Interviewer: What is the target?

Designer: It is a DUF306 domain-containing protein from Paracoccus, possibly just one domain of it. The binder is a nanobody. Every structure and binding effect here is inferred by computation, not observed.

Interviewer: Here are the sequences, each numbered sequentially rather than by an antibody scheme.

Target: MRLPVPLGLILPLLAACAPTGPAVPGGPEAWRVLSVGEARPPQGTSPVIRFEPGGRVSGTGACNGFFGPGQITPPVRIGPLGATLMACAPAAMEFDALLHAALGRVDGAAPQPGGQLDLTAAGRPVVRLGSAPAP

Starting nanobody: QVQLVESGGGLVQPGGSLRLSCAASGFTLSDHANSWVRQAPGEGFEWVSSISKDGTIKDGDSAKGRFTTSRDDAKNTLYLQMSNLQPEDTGVYYCATMILDEDGLPRMSWGQGTQVTVSS

Predicted starting complex, target first:
Amino acid sequence: MRLPVPLGLILPLLAACAPTGPAVPGGPEAWRVLSVGEARPPQGTSPVIRFEPGGRVSGTGACNGFFGPGQITPPVRIGPLGATLMACAPAAMEFDALLHAALGRVDGAAPQPGGQLDLTAAGRPVVRLGSAPAP
Amino acid sequence: QVQLVESGGGLVQPGGSLRLSCAASGFTLSDHANSWVRQAPGEGFEWVSSISKDGTIKDGDSAKGRFTTSRDDAKNTLYLQMSNLQPEDTGVYYCATMILDEDGLPRMSWGQGTQVTVSS
Repeated sequence: MRLPVPLGLILPLLAACAPTGPAVPGGPEAWRVLSVGEARPPQGTSPVIRFEPGGRVSGTGACNGFFGPGQITPPVRIGPLGATLMACAPAAMEFDALLHAALGRVDGAAPQPGGQLDLTAAGRPVVRLGSAPAP
Repeated sequence: QVQLVESGGGLVQPGGSLRLSCAASGFTLSDHANSWVRQAPGEGFEWVSSISKDGTIKDGDSAKGRFTTSRDDAKNTLYLQMSNLQPEDTGVYYCATMILDEDGLPRMSWGQGTQVTVSS
């Protein structure tokens, strides 16, 4: 997994401009969905969420793709989201319902060790995200 | 550069018809499932229809009997033919396609949308 902007280009610029950080300045960064609350993605699925320029969010659940407004810089807000409605195994569709409900409650984002990111509701983690590849 | 551009929206009276187009560039539409999704003013998104890689179409409740989804592979374009439009169909219509980025991870590509307004 890599950023759309070559890391070499970012490193020289970031040394001169501390406020910009290593966030994906040239394009969206994919985050793997590790869990929604205590629920983990069903085996064989790889849910992903991206935070794109202009306050856009996109990704895929265990079953269906989604998109809509949202951002993880203050004010942190995700949704409402549109989604495809393909039929999949019940566990995958159930996971997607949990994911969309949790994303709709998000009001904060907290970086974590190991390149992980917690999306929080009232200070409590509701969606855990990891960078790719998995640690 | 991956891009989806919707067009063909406009103002129409109840009972009227419109044909929406979604031109894709930077990737081949038929390599992926493609969808139409809409958002009414002040509301969330509603799935309208999808077409699979093999051309199989699935319609949402709002589309059944009134809307026809098709894909022209030679033009790399997705279409939505809408008939018998009603005020409840007013909204911005988006096409969306799940593609893979350069690292093999899924990315939803979606356009700017095209406005459909059904008003007497």

Where is the site?

Designer: It spans several target strands and nearby loops. The nanobody's framework residues V37, F45, Y94 and W110 gather around target F67, with F45 and W47 reaching the loop from P80 to L85. In CDR3, M98 rests on target T60, while D101, P106 and R107 meet target R50.

Interviewer: The first variant combines L105I and P106N in the binder. What happens?

Designer: Predicted binding is reduced. L105 only grazes target A30, R50 and A132, but P106 sits against V48 and T60 and hydrogen-bonds to R50 through its backbone. The variant has no reliable pose. Losing proline's rigidity may matter, though the substitutions cannot be separated.

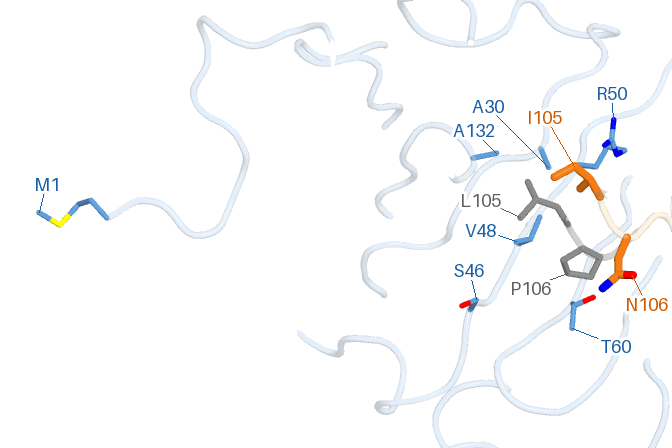
L105I and P106N near target V48, R50 and T60, with old side chains gray, new ones orange and target residues blue. Each close-up shows one of several predicted models, with close polar atoms joined by dashes; the description keeps to bonds found in a majority of the models.

Interviewer: And P106N with A96L?

Designer: The predicted effect is negative. Binder A96 lies against target F67, where leucine could be too bulky, and the proline is again lost. Without a dependable model, either could be responsible.

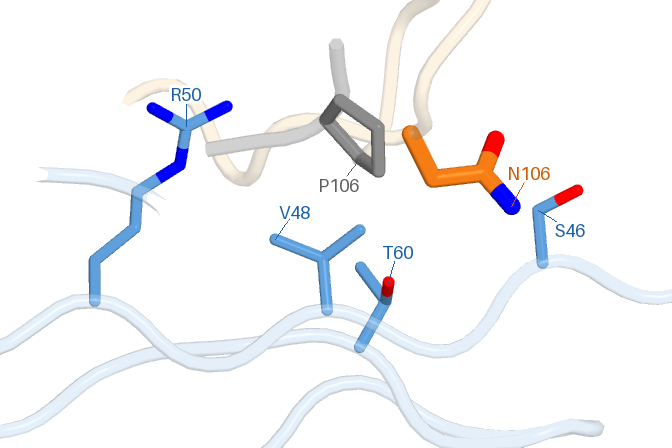
P106N beside target V48, R50 and T60.

Interviewer: What about L105V alone?

Designer: It is inferior by the score. The leucine's light contacts hardly explain that, and the valine's placement is uncertain. Branching close to the backbone may suit this CDR3 bend poorly.

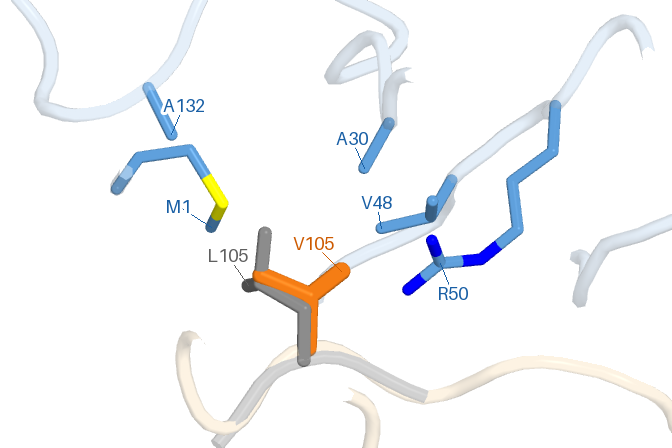
L105V, laid onto the earlier pose, near target A30, R50 and A132.

Interviewer: How does R107K fare?

Designer: Predicted binding is essentially unchanged, so the starting design remains the running best. Binder R107 lies against target R50, and lysine keeps a long, positively charged side chain there, although its position is unresolved.

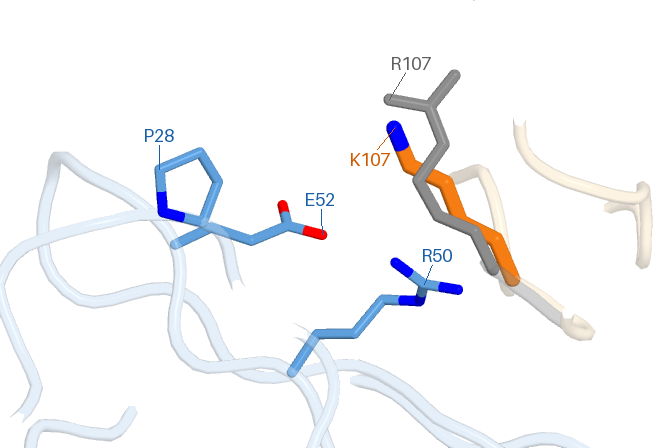
R107K near target P28, R50 and E52.

Interviewer: And S35A together with R107P?

Designer: The pair is predicted to destabilize the complex, and no clear pose emerges. Binder S35, in CDR1, just brushes target T84. Proline at 107 would shorten the side chain facing R50 and constrain the backbone, but neither substitution is isolated.

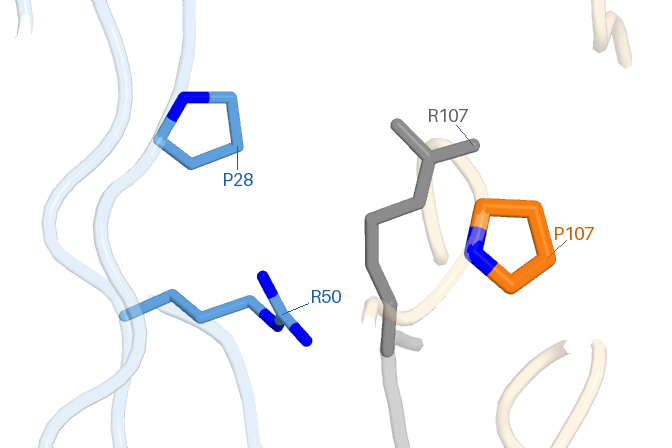
R107P, laid onto the earlier pose, near target P28 and R50.

Interviewer: What does L105P do?

Designer: It reduces predicted binding, with no trustworthy pose. Like valine, proline restricts the backbone, so this position may matter more for loop shape than its faint target contacts suggest.

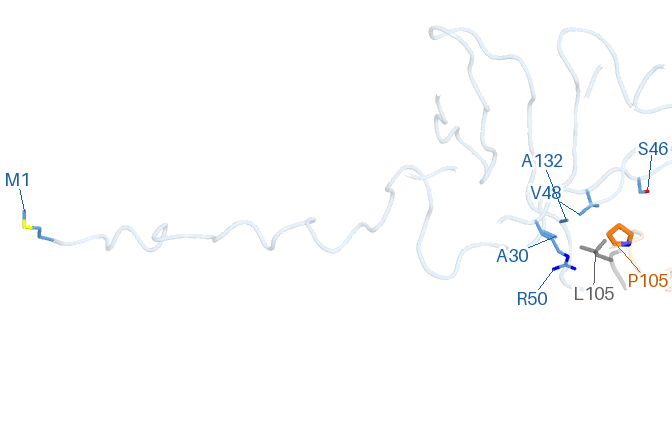
L105P near target A30, R50 and A132.

Interviewer: Next is M98Y with D103L.

Designer: That variant is inferior by the score, and its placement is unclear. Tyrosine may crowd target T60, where binder M98 rests. D103 has no persistent target contact, but leucine there could leave a greasy side chain exposed.

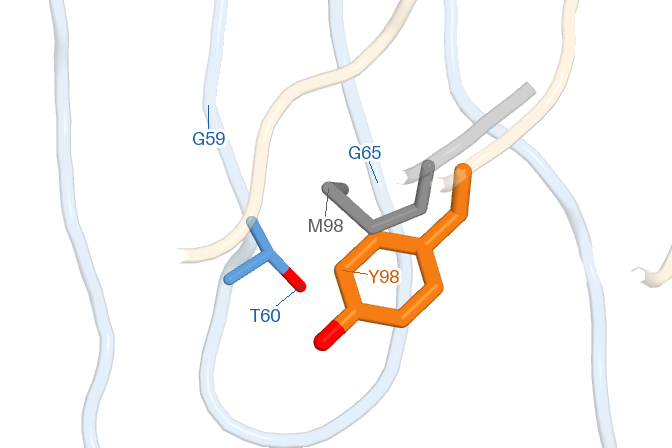
M98Y beside target G59, T60 and G65.

Interviewer: And M98H with R107F?

Designer: The predicted effect is positive, and this becomes the running best. Binder H98 keeps the contact with target T60 and adds a hydrogen bond to it. F107 lies against target R50 as the arginine did, but an aromatic ring can favorably face a positive charge. Either or both could supply the gain.

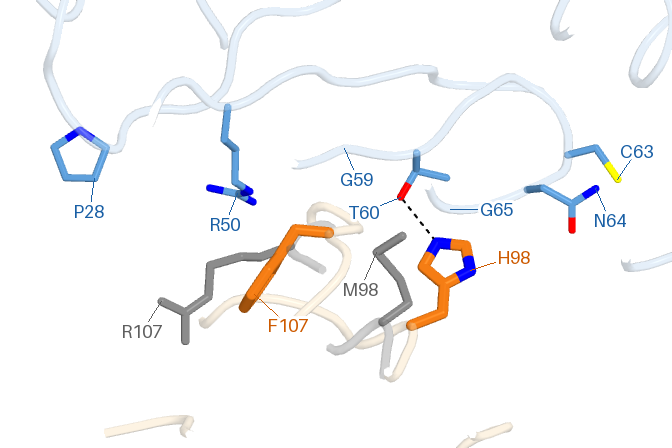
M98H and R107F near target T60 and R50.

Interviewer: From there, what about A96P with F107R?

Designer: Predicted binding is greatly reduced, with no reliable pose. The binder gives up its ring against target R50, while proline beside target F67 could distort the strand leading into CDR3. Their shares of the loss are unknown.

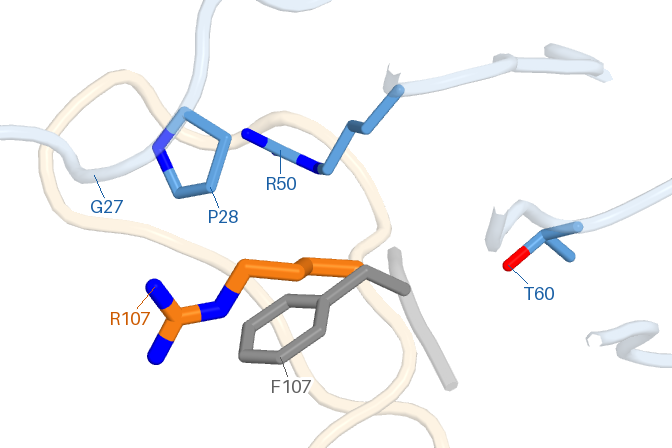
F107R near target P28, R50 and T60.

Interviewer: And F107Y alone?

Designer: It is predicted to destabilize the complex. Tyrosine adds only a hydroxyl to the ring against target R50. Perhaps that group lacks room or a partner, but the model is too uncertain to say.

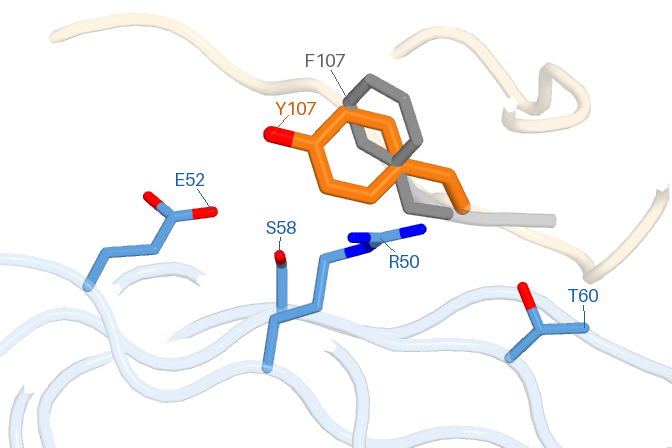
F107Y, laid onto the earlier pose, near target R50, E52 and S58.

Interviewer: What comes of D103I with P106I?

Designer: The predicted effect is strongly negative, and the pose is unresolved. Binder D103 still has no regular partner, while P106 rests on target T60. Isoleucine keeps 106 nonpolar but lacks proline's ring, so loop shape may suffer, though D103I could contribute too.

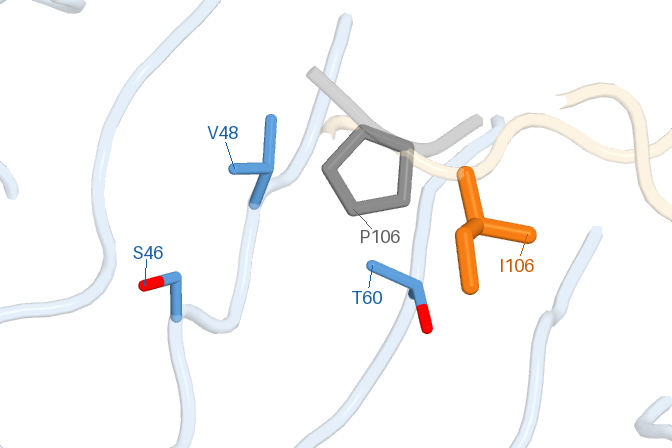
P106I beside target S46, V48 and T60.

Interviewer: How about D101R?

Designer: It is inferior by the score. Binder D101 touches target R50 and forms a salt bridge with it. Arginine would put like charges together, a plausible cause, although no dependable pose confirms it.

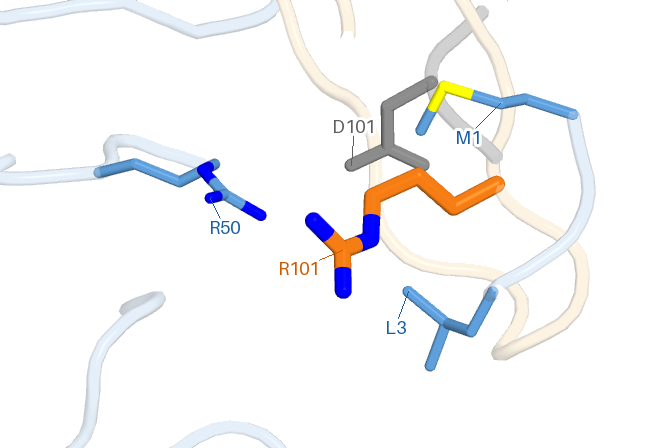
D101R near target M1, L3 and R50.

Interviewer: And H32N with D101L?

Designer: Predicted binding is greatly improved, giving a new running best. In CDR1, H32 had no lasting contact, whereas N32 lies against target P19 and hydrogen-bonds to the backbone of T20. L101 gives up the salt bridge but nestles against target V24, G27 and R50.

Binder D31 also gains a backbone hydrogen bond to T20 and contact with G21, and L100 reaches P19. In this model, binder D103 forms a salt bridge with R50. Engaging the target's N-terminal loop probably explains the gain, but the credit belongs to the pair.

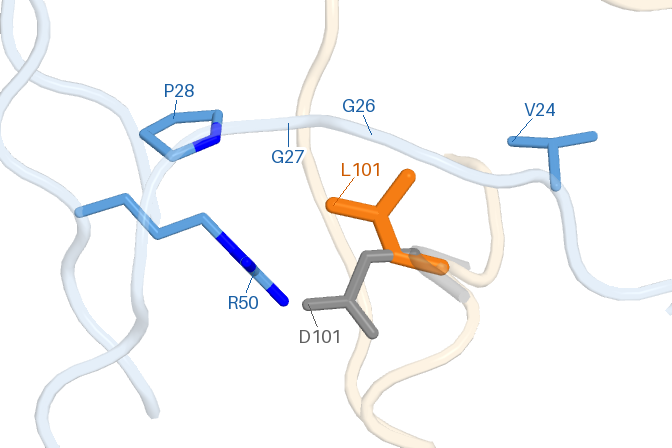
D101L near target V24, G27 and R50, with the old binder laid onto the new pose.

Interviewer: What about L101D with D103N?

Designer: The predicted effect is negative. Binder D101 regains its salt bridge to target R50 but lacks leucine's contacts with V24 and G27. N103 loses its own bridge and touches target P135 instead.

Binder Q112 gains a hydrogen bond to R56, but N32 leaves P19, P106 leaves V48, and L105 loses its backbone hydrogen bond to R50. This suggests that leucine at 101 with the charge at 103 is the better arrangement.

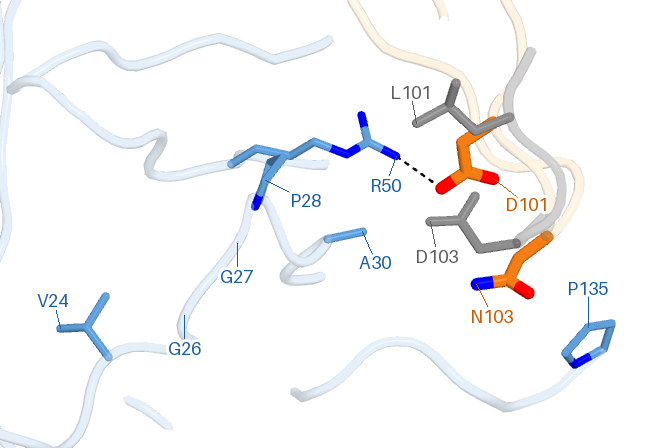
L101D and D103N near target V24, G27, R50 and P135.

Interviewer: What happens with G104I?

Designer: It is predicted to destabilize the complex severely, leaving no clear pose. Binder G104 has no consistent target contact, so contacts don't explain this. Glycine may permit a CDR3 turn that isoleucine cannot adopt.

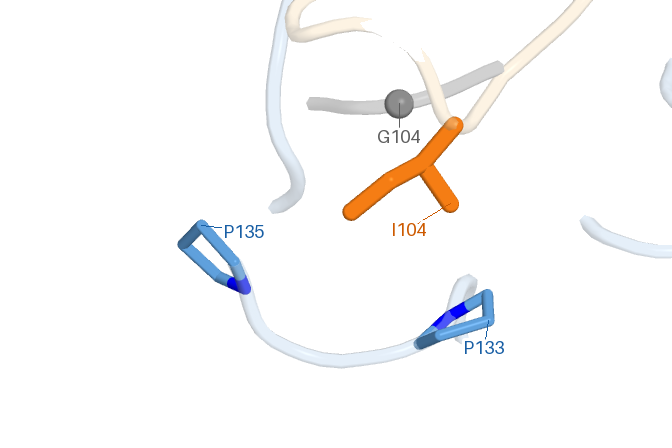
G104I near target P133 and P135.

Interviewer: And E102W with P106Y?

Designer: That variant is far inferior by the score. Binder E102 lies against target V24 and P25, with a backbone-to-backbone hydrogen bond to V24. P106 fits against P19, V48 and T60, and its backbone bonds to R50. Large rings could disrupt either spot, and no reliable pose shows which.

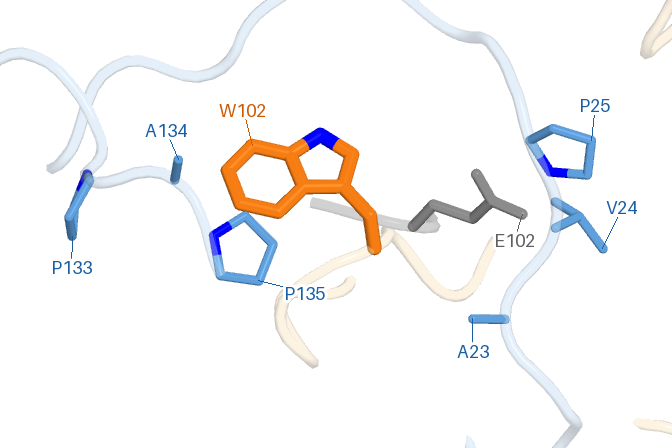
E102W, laid onto the earlier pose, near target A23, V24 and P25.

Interviewer: What does H98P do?

Designer: It improves predicted binding and is carried forward. Binder H98 touched target T60 and hydrogen-bonded to it and to the backbone of C17. P98 trades those contacts for one with target P19. Elsewhere, binder W110 gains a hydrogen bond to E52, while M108 leaves F67. Proline may steady CDR3 and suit the nonpolar P19 ring well enough to outweigh the lost bonds.

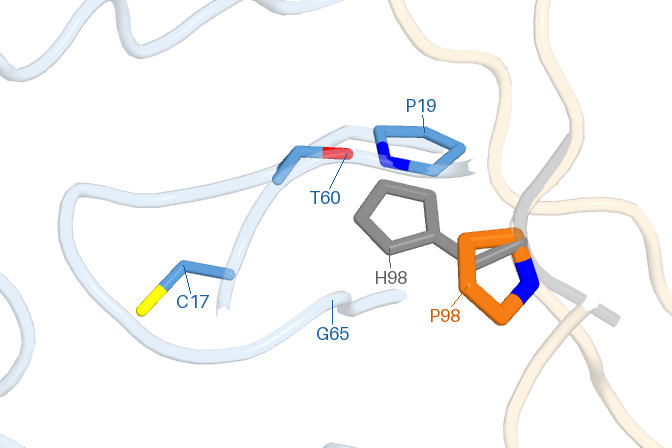
H98P near target C17, P19 and T60.

Interviewer: Which design is best overall?

Designer: That last variant, carrying H32N, M98P, D101L and R107F relative to the start. Its predicted binding is greatly improved, and its interface is modelled with confidence.

Final nanobody: QVQLVESGGGLVQPGGSLRLSCAASGFTLSDNANSWVRQAPGEGFEWVSSISKDGTIKDGDSAKGRFTTSRDDAKNTLYLQMSNLQPEDTGVYYCATPILLEDGLPFMSWGQGTQVTVSS

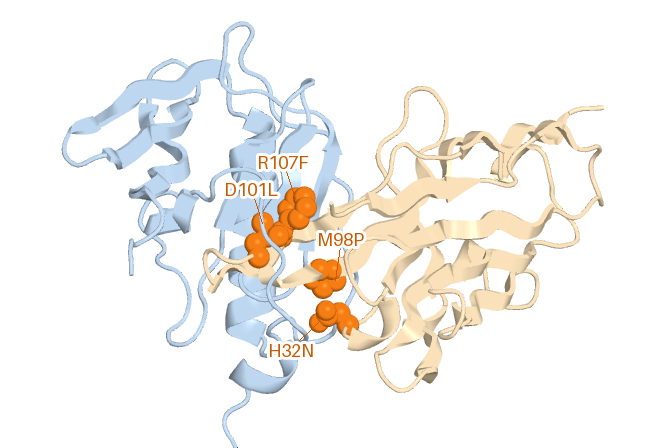
The final complex, with the target pale blue, the binder pale orange and side chains that differ from the start as orange spheres.

Interviewer: So what does this target want from a binder?

Designer: The predictions favor covering three patches. Around target F67 and the P80 to L85 loop, they retain a nonpolar surface from binder V37, F45, W47, W110 and a small A96. The framework residues among these were never varied.

At the target's loop from P19 to G27, they favor a small amide at binder 32, proline at 98 and leucine at 101, with the backbones of L100 and E102 hydrogen-bonding to V24.

Around target R50, they favor phenylalanine at binder 107, a negative charge at 103, and L105 and P106 offering backbone hydrogen bonds. G104 appears to serve the loop's shape.

They disfavor arginine at 101, tyrosine at 107, valine or proline at 105, and isoleucine at 104. Every variant that replaces P106, or puts a greasy residue at 103, also has reduced predicted binding, though always alongside another substitution.